Biochemist: The target is molybdopterin-guanine dinucleotide biosynthesis protein A from Thalassotalea: MRRRKPKIYGVILAGGPSSLMGEDKALLRLGDETLLDRNTRLLESLGVKEVLVCRNEEGCLHDIYENAGPMAGIHSALMKTKSAKVANTLLVMPIDMPFLDKRIMEDLLSFGNAMRCAVTYSNYQLPLYLPNSAENREFAKVVALSKEDRSIKRYLNIINSTQVNSTELDKLLSMNDKKDWQRALLSLNT

The starting design is a 66-residue minibinder: DDEEEDAGLSKEEKLEKFLKEQISLVITVVVATYRNNGGTLDKQSMKVIGKAMKQFALNLKEFLAQ

Co-folded model of the target and the binder:
């Protein structure tokens, strides 16, 4: 009676400084839902086992290492989902890419499942397909505790991630300022 | 899950099921890589395909060692 099928866990990085126009990005609304709700619904549509929200709120996944940026969230998610019997996988997405959809995320899953390695789209650190290996957990800890460079980019270089191309780069646009938010409102609130 | 479904299969049937699943993944990656590179294959595209093919061989080796 042993389970052999690895599981994919959805992870939303929703912690740290993430304000836009004085508002927490996770709580900004597109129509009848917050960005957090939207990203949760997207991950659920992909058939993930569970959605973990990395955020310092009740009911969310809290960072094991405080004030260590997004790598602290990734590390805590790896620790929460580790298993001695199966190699689980994280599908990690940020809060600030509102144009991500099921198609571009399914393509990422296909690349990751076929190669069994960390995969991102070229020139992007997120969304990220991340196998939950002991090595990937240890390097997430090392980067999260680094004094100089705690970036996801450094982590991905250390673990030898693979980058894949996309013809849908407009779906990877992030919200960095008010102009970006206004574009998202016009495009997605129809 | 997979263990329950496989319980009624012969050794050859298990191998065939495994191969169909793995080949389907490789086909998906090759087609997606070709499409995502604008209908051509460059050096990075061939690296991605190569990693998928290497992983297929490793998965087959692991399966046959069971």
């Amino acid at each position: 009676m042993r389970r052999r099928k690895p599981k994919i866990y959805g992870v939303i990085l929703a912690g740290g400084p993430s304000s836009l126009m004085g508002e927490d990005k996770a709580l900004l609304r597109l129509g009848d839902e917050t960005l957090l709700d939207r990203n949760t619904r997207l991950l659920e549509s992909l058939g993930v086992k569970e959605v973990l929200v990395c955020r310092n709120e009740e009911g969310c996944l809290h960072d094991i290492y405080e004030n260590a940026g997004p790598m602290a969230g990734i590390h805590s998610a790896l620790m929460k989902t580790k298993s001695a019997k199966v190699a689980n996988t994280l599908l990690v997405m940020p809060i600030d890419m509102p144009f991500l959809d099921k198609r571009i995320m399914e393509d990422l899953l296909s690349f990751g499942n076929a190669m069994r390695c960390a995969v991102t789209y070229s020139n992007y650190q997120l969304p990220l397909y991340l196998p939950n290996s002991a090595e990937n957990r240890e390097f997430a800890k090392v980067v999260a505790l680094s004094k100089e460079d705690r970036s996801i980019k450094r982590y991905l270089n250390i673990i030898n991630s693979t980058q894949v191309n996309s013809t849908e780069l407009d779906k990877l646009l992030s919200m960095n300022d008010k102009k970006d938010w206004q574009r998202a409102l016009l495009s997605l609130n129809t | 899950d997979d263990e329950e479904e496989d319980a009624g299969l012969s050794k050859e049937e298990k191998l065939e099921k495994f191969l169909k699943e793995q080949i389907s993944l490789v086909i998906t990656v090759v087609v997606a890589t070709y499409r995502n590179n604008g209908g051509t294959l460059d050096k990075q595209s061939m690296k991605v395909i190569g990693k998928a093919m290497k992983q297929f061989a490793l998965n087959l080796k692991e399966f046959l060692a069971q």

Where does it sit?

Structural biologist: Its two helices cover a target helix bearing Asp107, Ser110, Phe111, Asn113, Ala114 and Met115, and the neighboring strand and loop from Thr162 to Thr167. Its acidic N-terminal loop lies near the target's basic N-terminus. All structures and binding changes here are computational predictions, unconfirmed by measurement.

Biochemist: What does E3Y/S24A do to the binder?

Structural biologist: It is predicted to be harmless, with no clear gain. Binder Tyr3 trades a salt bridge with target Arg2 for contact along Arg2, Arg3 and Arg4, while binder Asp2 gains a backbone hydrogen bond to target Lys5. Position 24 makes no lasting contact either way. The parent sequence stays.

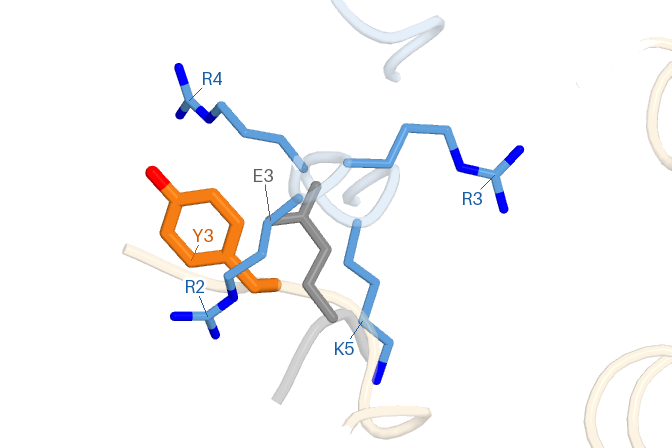
E3Y beside target Arg2 to Lys5, with the old binder laid onto the new pose; old side chains are gray, new ones orange and target residues blue. These views use one predicted model apiece and draw its polar contacts as dashes; the discussion ignores those that don't recur across predictions.

Biochemist: And E3D/V48R?

Structural biologist: That is predicted to weaken binding greatly, leaving no reliable pose. The parent's Val48 rests against target Phe111, Met115 and Val164, a greasy patch that probably cannot accommodate a charged arginine. Shortening binder Glu3 may also disturb its salt bridge.

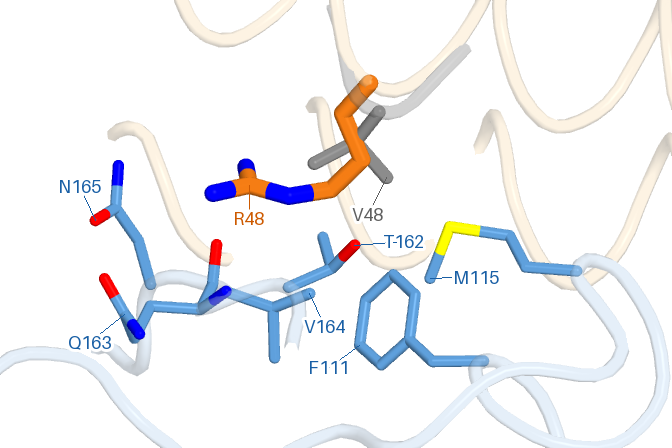
V48R near target Phe111, Met115 and Val164, with the variant laid onto the earlier design's pose.

Biochemist: How about T28V/Q55V?

Structural biologist: It is computed to be very unfavorable, again without a trustworthy pose. Binder Thr28 only grazes target Ser110, whereas Gln55 lies along target Ala114, Met115 and Arg116. Valine may be too short to replace that glutamine, though either mutation could be responsible.

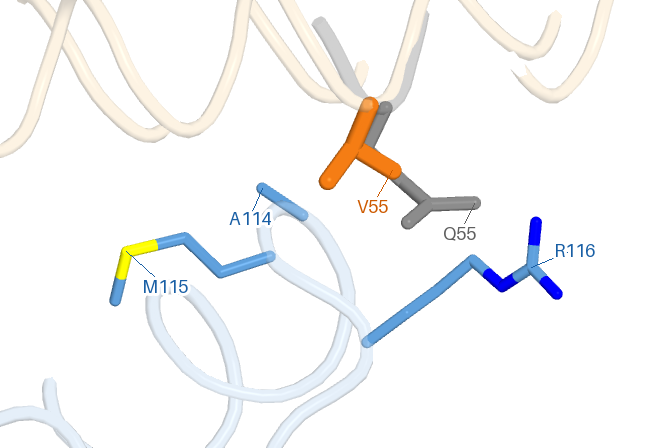
Q55V with target Ala114, Met115 and Arg116.

Biochemist: What happens with V29A/N36D?

Structural biologist: The prediction is much weaker binding, and the placement becomes uncertain. The parent's Val29 covers target Phe111 and Ala114, and its Asn36 hydrogen-bonds to the backbone of target Asn165. Alanine offers less nonpolar surface, and aspartate lacks the amide donor, so both could hurt.

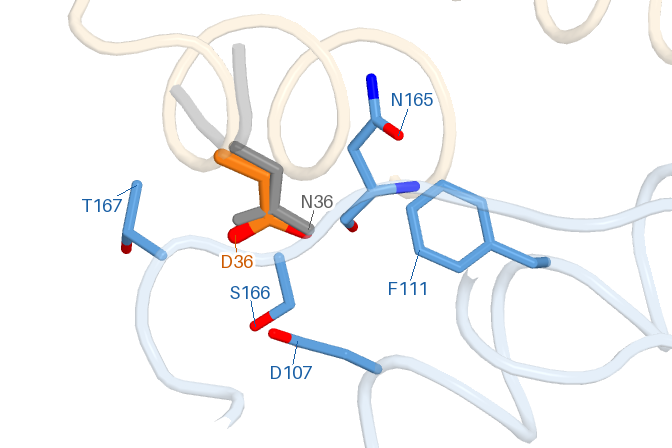
N36D with target Asp107, Phe111 and Asn165 to Thr167.

Biochemist: What about L25Y/A32L?

Structural biologist: The pair is predicted to leave binding about the same. Binder Tyr25 meets target Asn113 and Ala114 as leucine does, and Leu32 adds target Asp107 to alanine's contact with Phe111. Neither is kept.

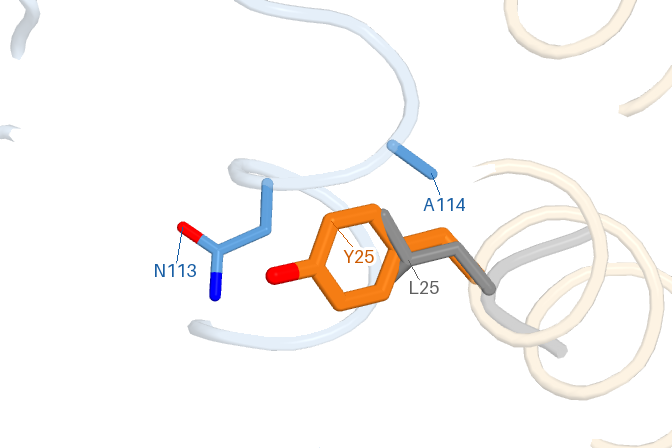
L25Y beside target Asn113 and Ala114.

Biochemist: And T28S/A32L?

Structural biologist: This is predicted to strengthen binding and becomes the parent sequence. Binder Leu32 again spans target Asp107 and Phe111, plausibly filling space alanine leaves empty. Ser28 makes no lasting contact, and binder Asn37 loses its hydrogen bond to target Asn165. Since A32L brings no gain alongside L25Y, its partner mutation seems to matter.

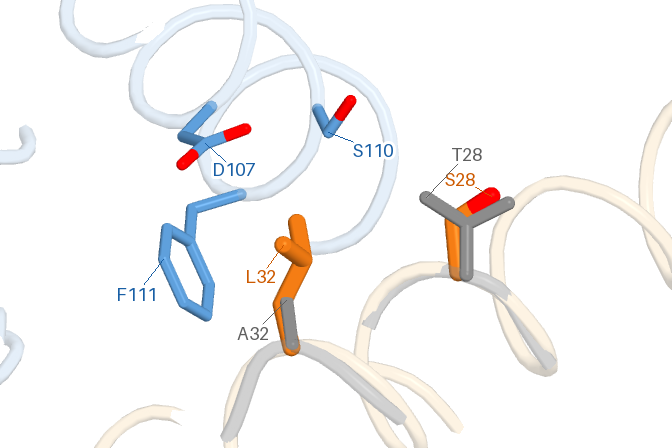
A32L and T28S with target Asp107, Ser110 and Phe111.

Biochemist: What does D2G/E5R do?

Structural biologist: It is computed to be neutral and is not kept. Binder position 2 shifts from brushing target Arg3 to brushing Lys5, and position 5 loses a faint touch on Lys5. Such marginal contacts probably contribute little.

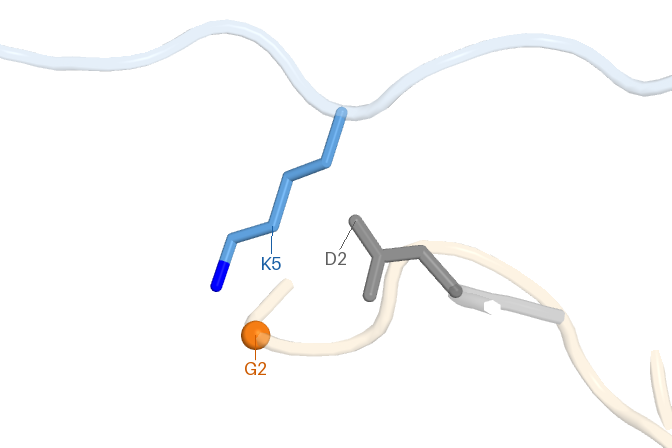
D2G near target Lys5, with the old binder laid onto the new pose.

Biochemist: How does L25S/L32I fare?

Structural biologist: It is predicted to be harmful. Binder Ser25 hardly reaches target Asn113 and Ala114, which leucine covers, while Ile32 retains target Asp107 and Phe111. Lost packing at 25 is the visible cost, though isoleucine's different branching may also matter.

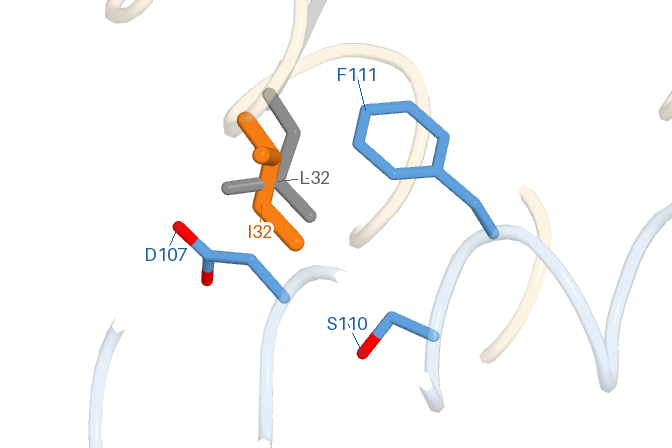
L32I with target Asp107, Ser110 and Phe111.

Biochemist: And D1S/N36Q?

Structural biologist: That is computed to be unfavorable. Binder position 1 stays free of the target. Gln36 touches target Phe111 and Ser166 but loses the hydrogen bond to Asn165's backbone, suggesting that one extra methylene misplaces the amide.

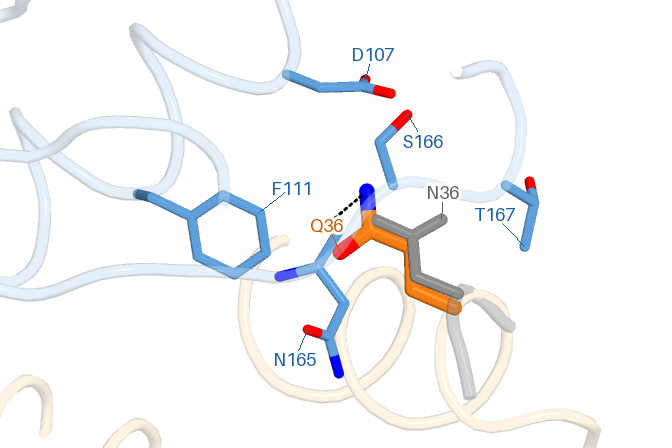
N36Q with target Asp107, Phe111 and Asn165 to Thr167.

Biochemist: What about E3Y/V48I?

Structural biologist: It is predicted to be helpful, and both mutations carry forward. Binder Ile48 keeps valine's partners, target Phe111, Met115 and Val164, and may fill that patch better. Tyr3 settles against target Arg4, while binder Gln44 loses its hydrogen bond to target Gln163's backbone. E3Y's earlier neutral pairing points toward Ile48, without isolating it.

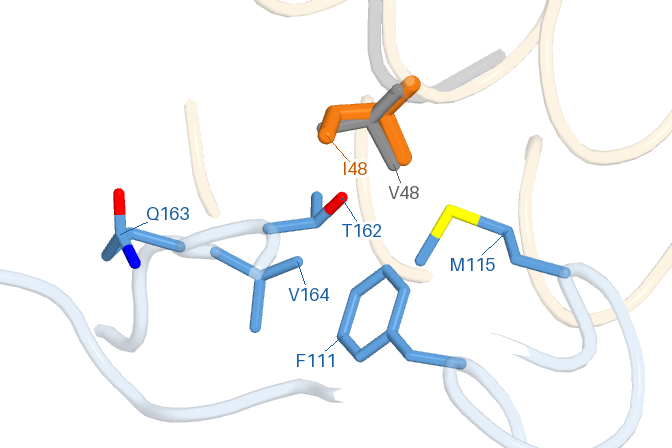
V48I with target Phe111, Met115 and Thr162 to Val164.

Biochemist: How about E5R/A52K?

Structural biologist: The pair is predicted to weaken binding sharply. Binder Arg5 makes no lasting contact. Lys52 touches target Met115 and hydrogen-bonds to the backbone of Ala114, which alanine simply rests against. But the binder shifts: its Leu25, Val29 and Leu32 lose target Asn113, Phe111 and Asp107, respectively, despite new contacts around Ala114 to Arg116. Lysine probably needs too much room.

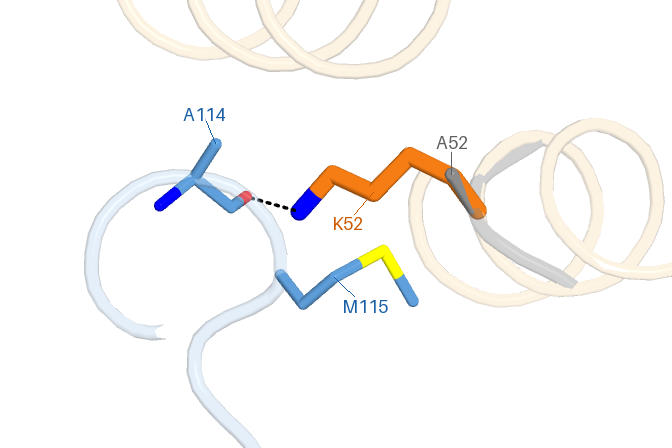
A52K beside target Ala114 and Met115, with the old binder laid onto the new pose.

Biochemist: What happens with I48W/Q66W?

Structural biologist: It is computed to be unfavorable. Binder Trp48 leaves target Phe111 and Met115 to lie along Gln163 to Asn165, apparently too bulky for isoleucine's place. Trp66 reaches target Met1, binder Thr33 meets target Phe111, and binder Arg35 pairs with target Asp107, but these do not compensate.

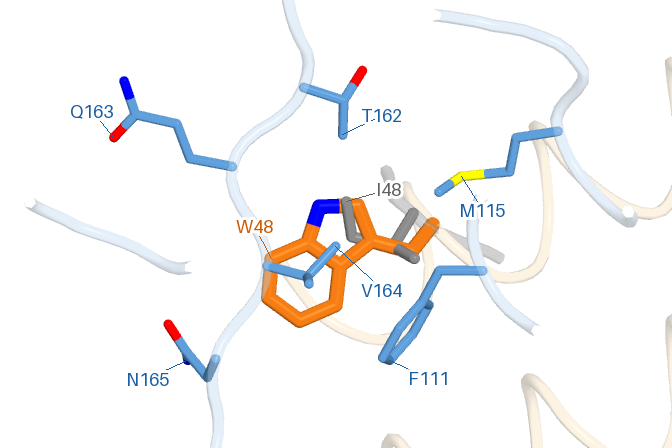
I48W with target Phe111, Met115 and Thr162 to Asn165.

Biochemist: And D2S/F18L?

Structural biologist: This is predicted to be harmless but no improvement, so the parent stays. Binder position 2 gives up target Lys7 for a glancing contact with Arg4, and position 18 remains off the interface.

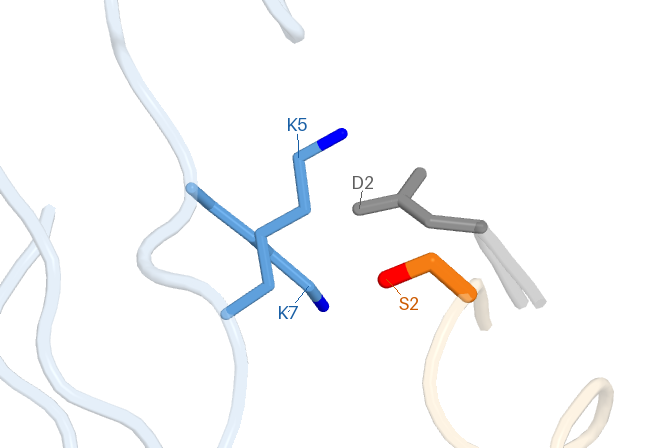
D2S near target Lys5 and Lys7.

Biochemist: What does L32K/I48M do?

Structural biologist: It is predicted to be very harmful, despite new salt bridges from binder Lys32 to target Asp107 and from binder Glu4 to target Arg3. Met48 keeps target Phe111 and Val164 but loses Met115. A charge beside Phe111 and looser packing at 48 may both cost.

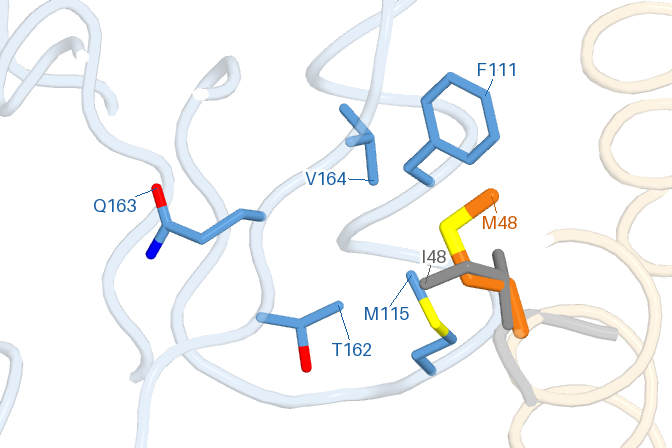
I48M with target Phe111, Met115 and Thr162 to Val164.

Biochemist: How about E4I/A52V?

Structural biologist: That is predicted to strengthen binding and becomes the parent sequence. Unlike the glutamate, binder Ile4 engages the target, lying against Arg3 and Lys5 with a backbone hydrogen bond to Arg3. Val52 adds target Met115 to Ala114. Binder Leu25 and Val29 both gain target Ser110, and Val29 also gains Ala114, suggesting snugger seating. Either mutation could contribute.

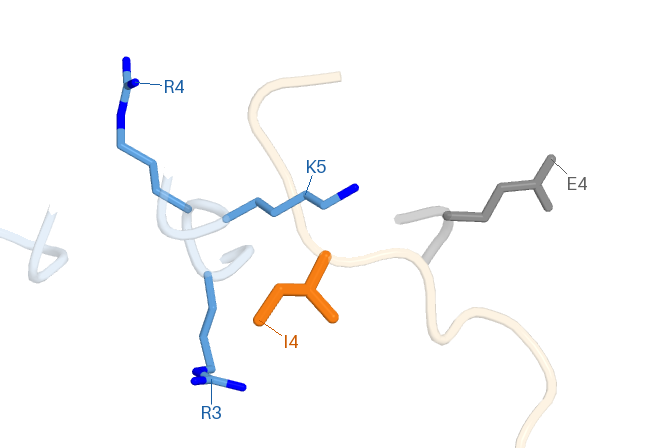
E4I beside target Arg3 to Lys5, with the old binder laid onto the new pose.

Biochemist: And L25I/V52A?

Structural biologist: Binding is predicted to weaken. Binder Ile25 loses target Ser110 and Asn113, and Ala52 loses Met115, leaving each with only Ala114. Binder Ile4 and Val29 also shed contacts. Both mutated positions seem to need the parent's reach.

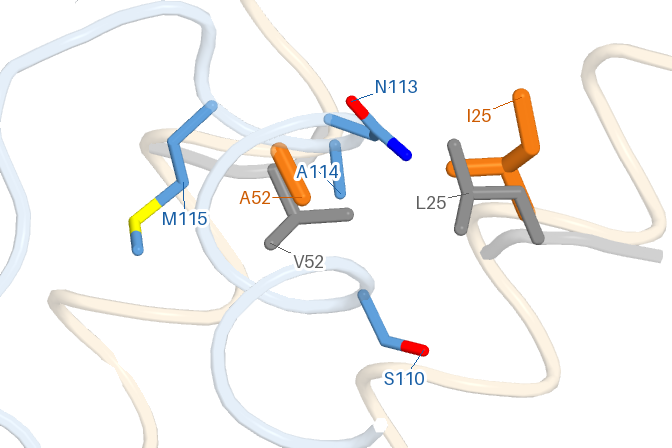
L25I and V52A with target Ser110 and Asn113 to Met115.

Biochemist: What about L32M/N36Y?

Structural biologist: It is computed to be unfavorable. Binder Met32 keeps leucine's partners. Tyr36 touches more of the target and hydrogen-bonds to Asp107, but the bond to Asn165's backbone disappears, and binder Ile48 loses target Phe111. The ring may crowd the site.

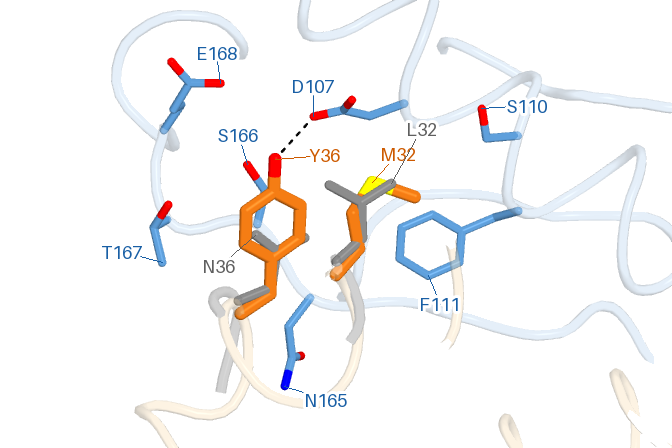
N36Y and L32M with target Asp107, Phe111 and Asn165 to Thr167.

Biochemist: How does L25W/L32V fare?

Structural biologist: It is predicted to weaken binding greatly. Binder Trp25 loses target Ser110, while Val32 retains leucine's partners. Binder Val29 loses target Ala114 and Ile48 loses target Met115, although binder Arg35 and Asn59 gain target Asp107 and Arg116, respectively. The helices probably sit less well, but size at 25 alone is a doubtful explanation, since tyrosine appears tolerated earlier.

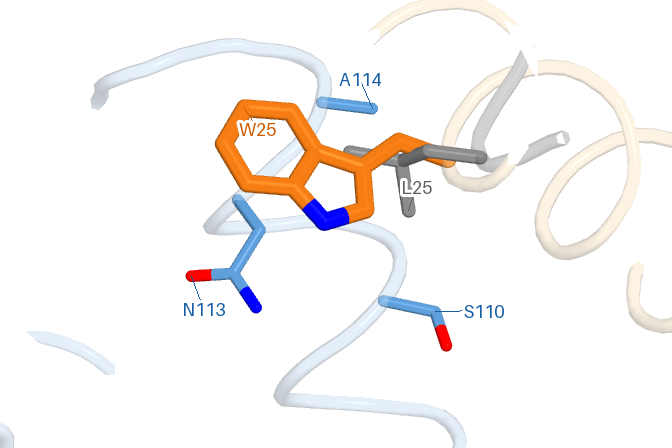
L25W with target Ser110, Asn113 and Ala114.

Biochemist: Which design comes out best?

Structural biologist: The one carrying E3Y/E4I/T28S/A32L/V48I/A52V, predicted to bind far better than the start, with a confidently modelled interface: DDYIEDAGLSKEEKLEKFLKEQISLVISVVVLTYRNNGGTLDKQSMKIIGKVMKQFALNLKEFLAQ

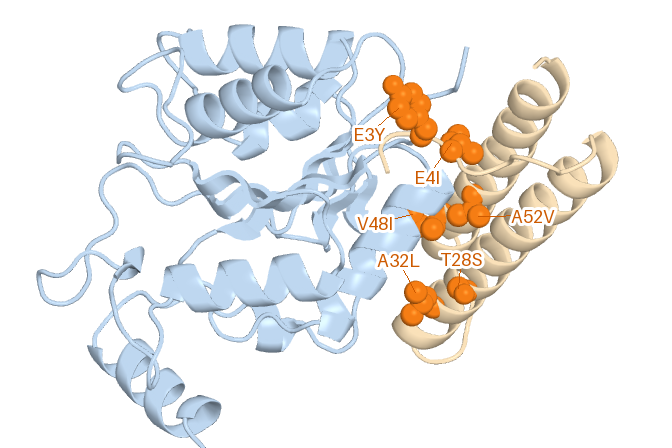
The final complex, with the target pale blue, the binder pale orange and side chains that differ from the start as orange spheres.

Biochemist: So what does this target want from a binder?

Structural biologist: The predictions favor medium-sized nonpolar side chains around target Phe111, Ala114 and Met115: binder Leu25, Val29, Leu32, Ile48 and Val52. At the edges, they favor binder Asn36 for its hydrogen bond to target Asn165's backbone, and Gln55 along target Ala114 to Arg116. Binder Lys51, never varied, touches target Met115 and hydrogen-bonds to Thr162. Binder Tyr3 and Ile4 suit the target's N-terminal arginines and lysine, while positions 2 and 5 appear tolerant.

They disfavor positive charges at binder positions 32, 48 and 52, tryptophan at 48, shrinking 25 or 29, and replacing Asn36. Because the mutations come in pairs, each preference is an inference, but extra salt bridges and hydrogen bonds repeatedly fail to make up for disturbed central packing.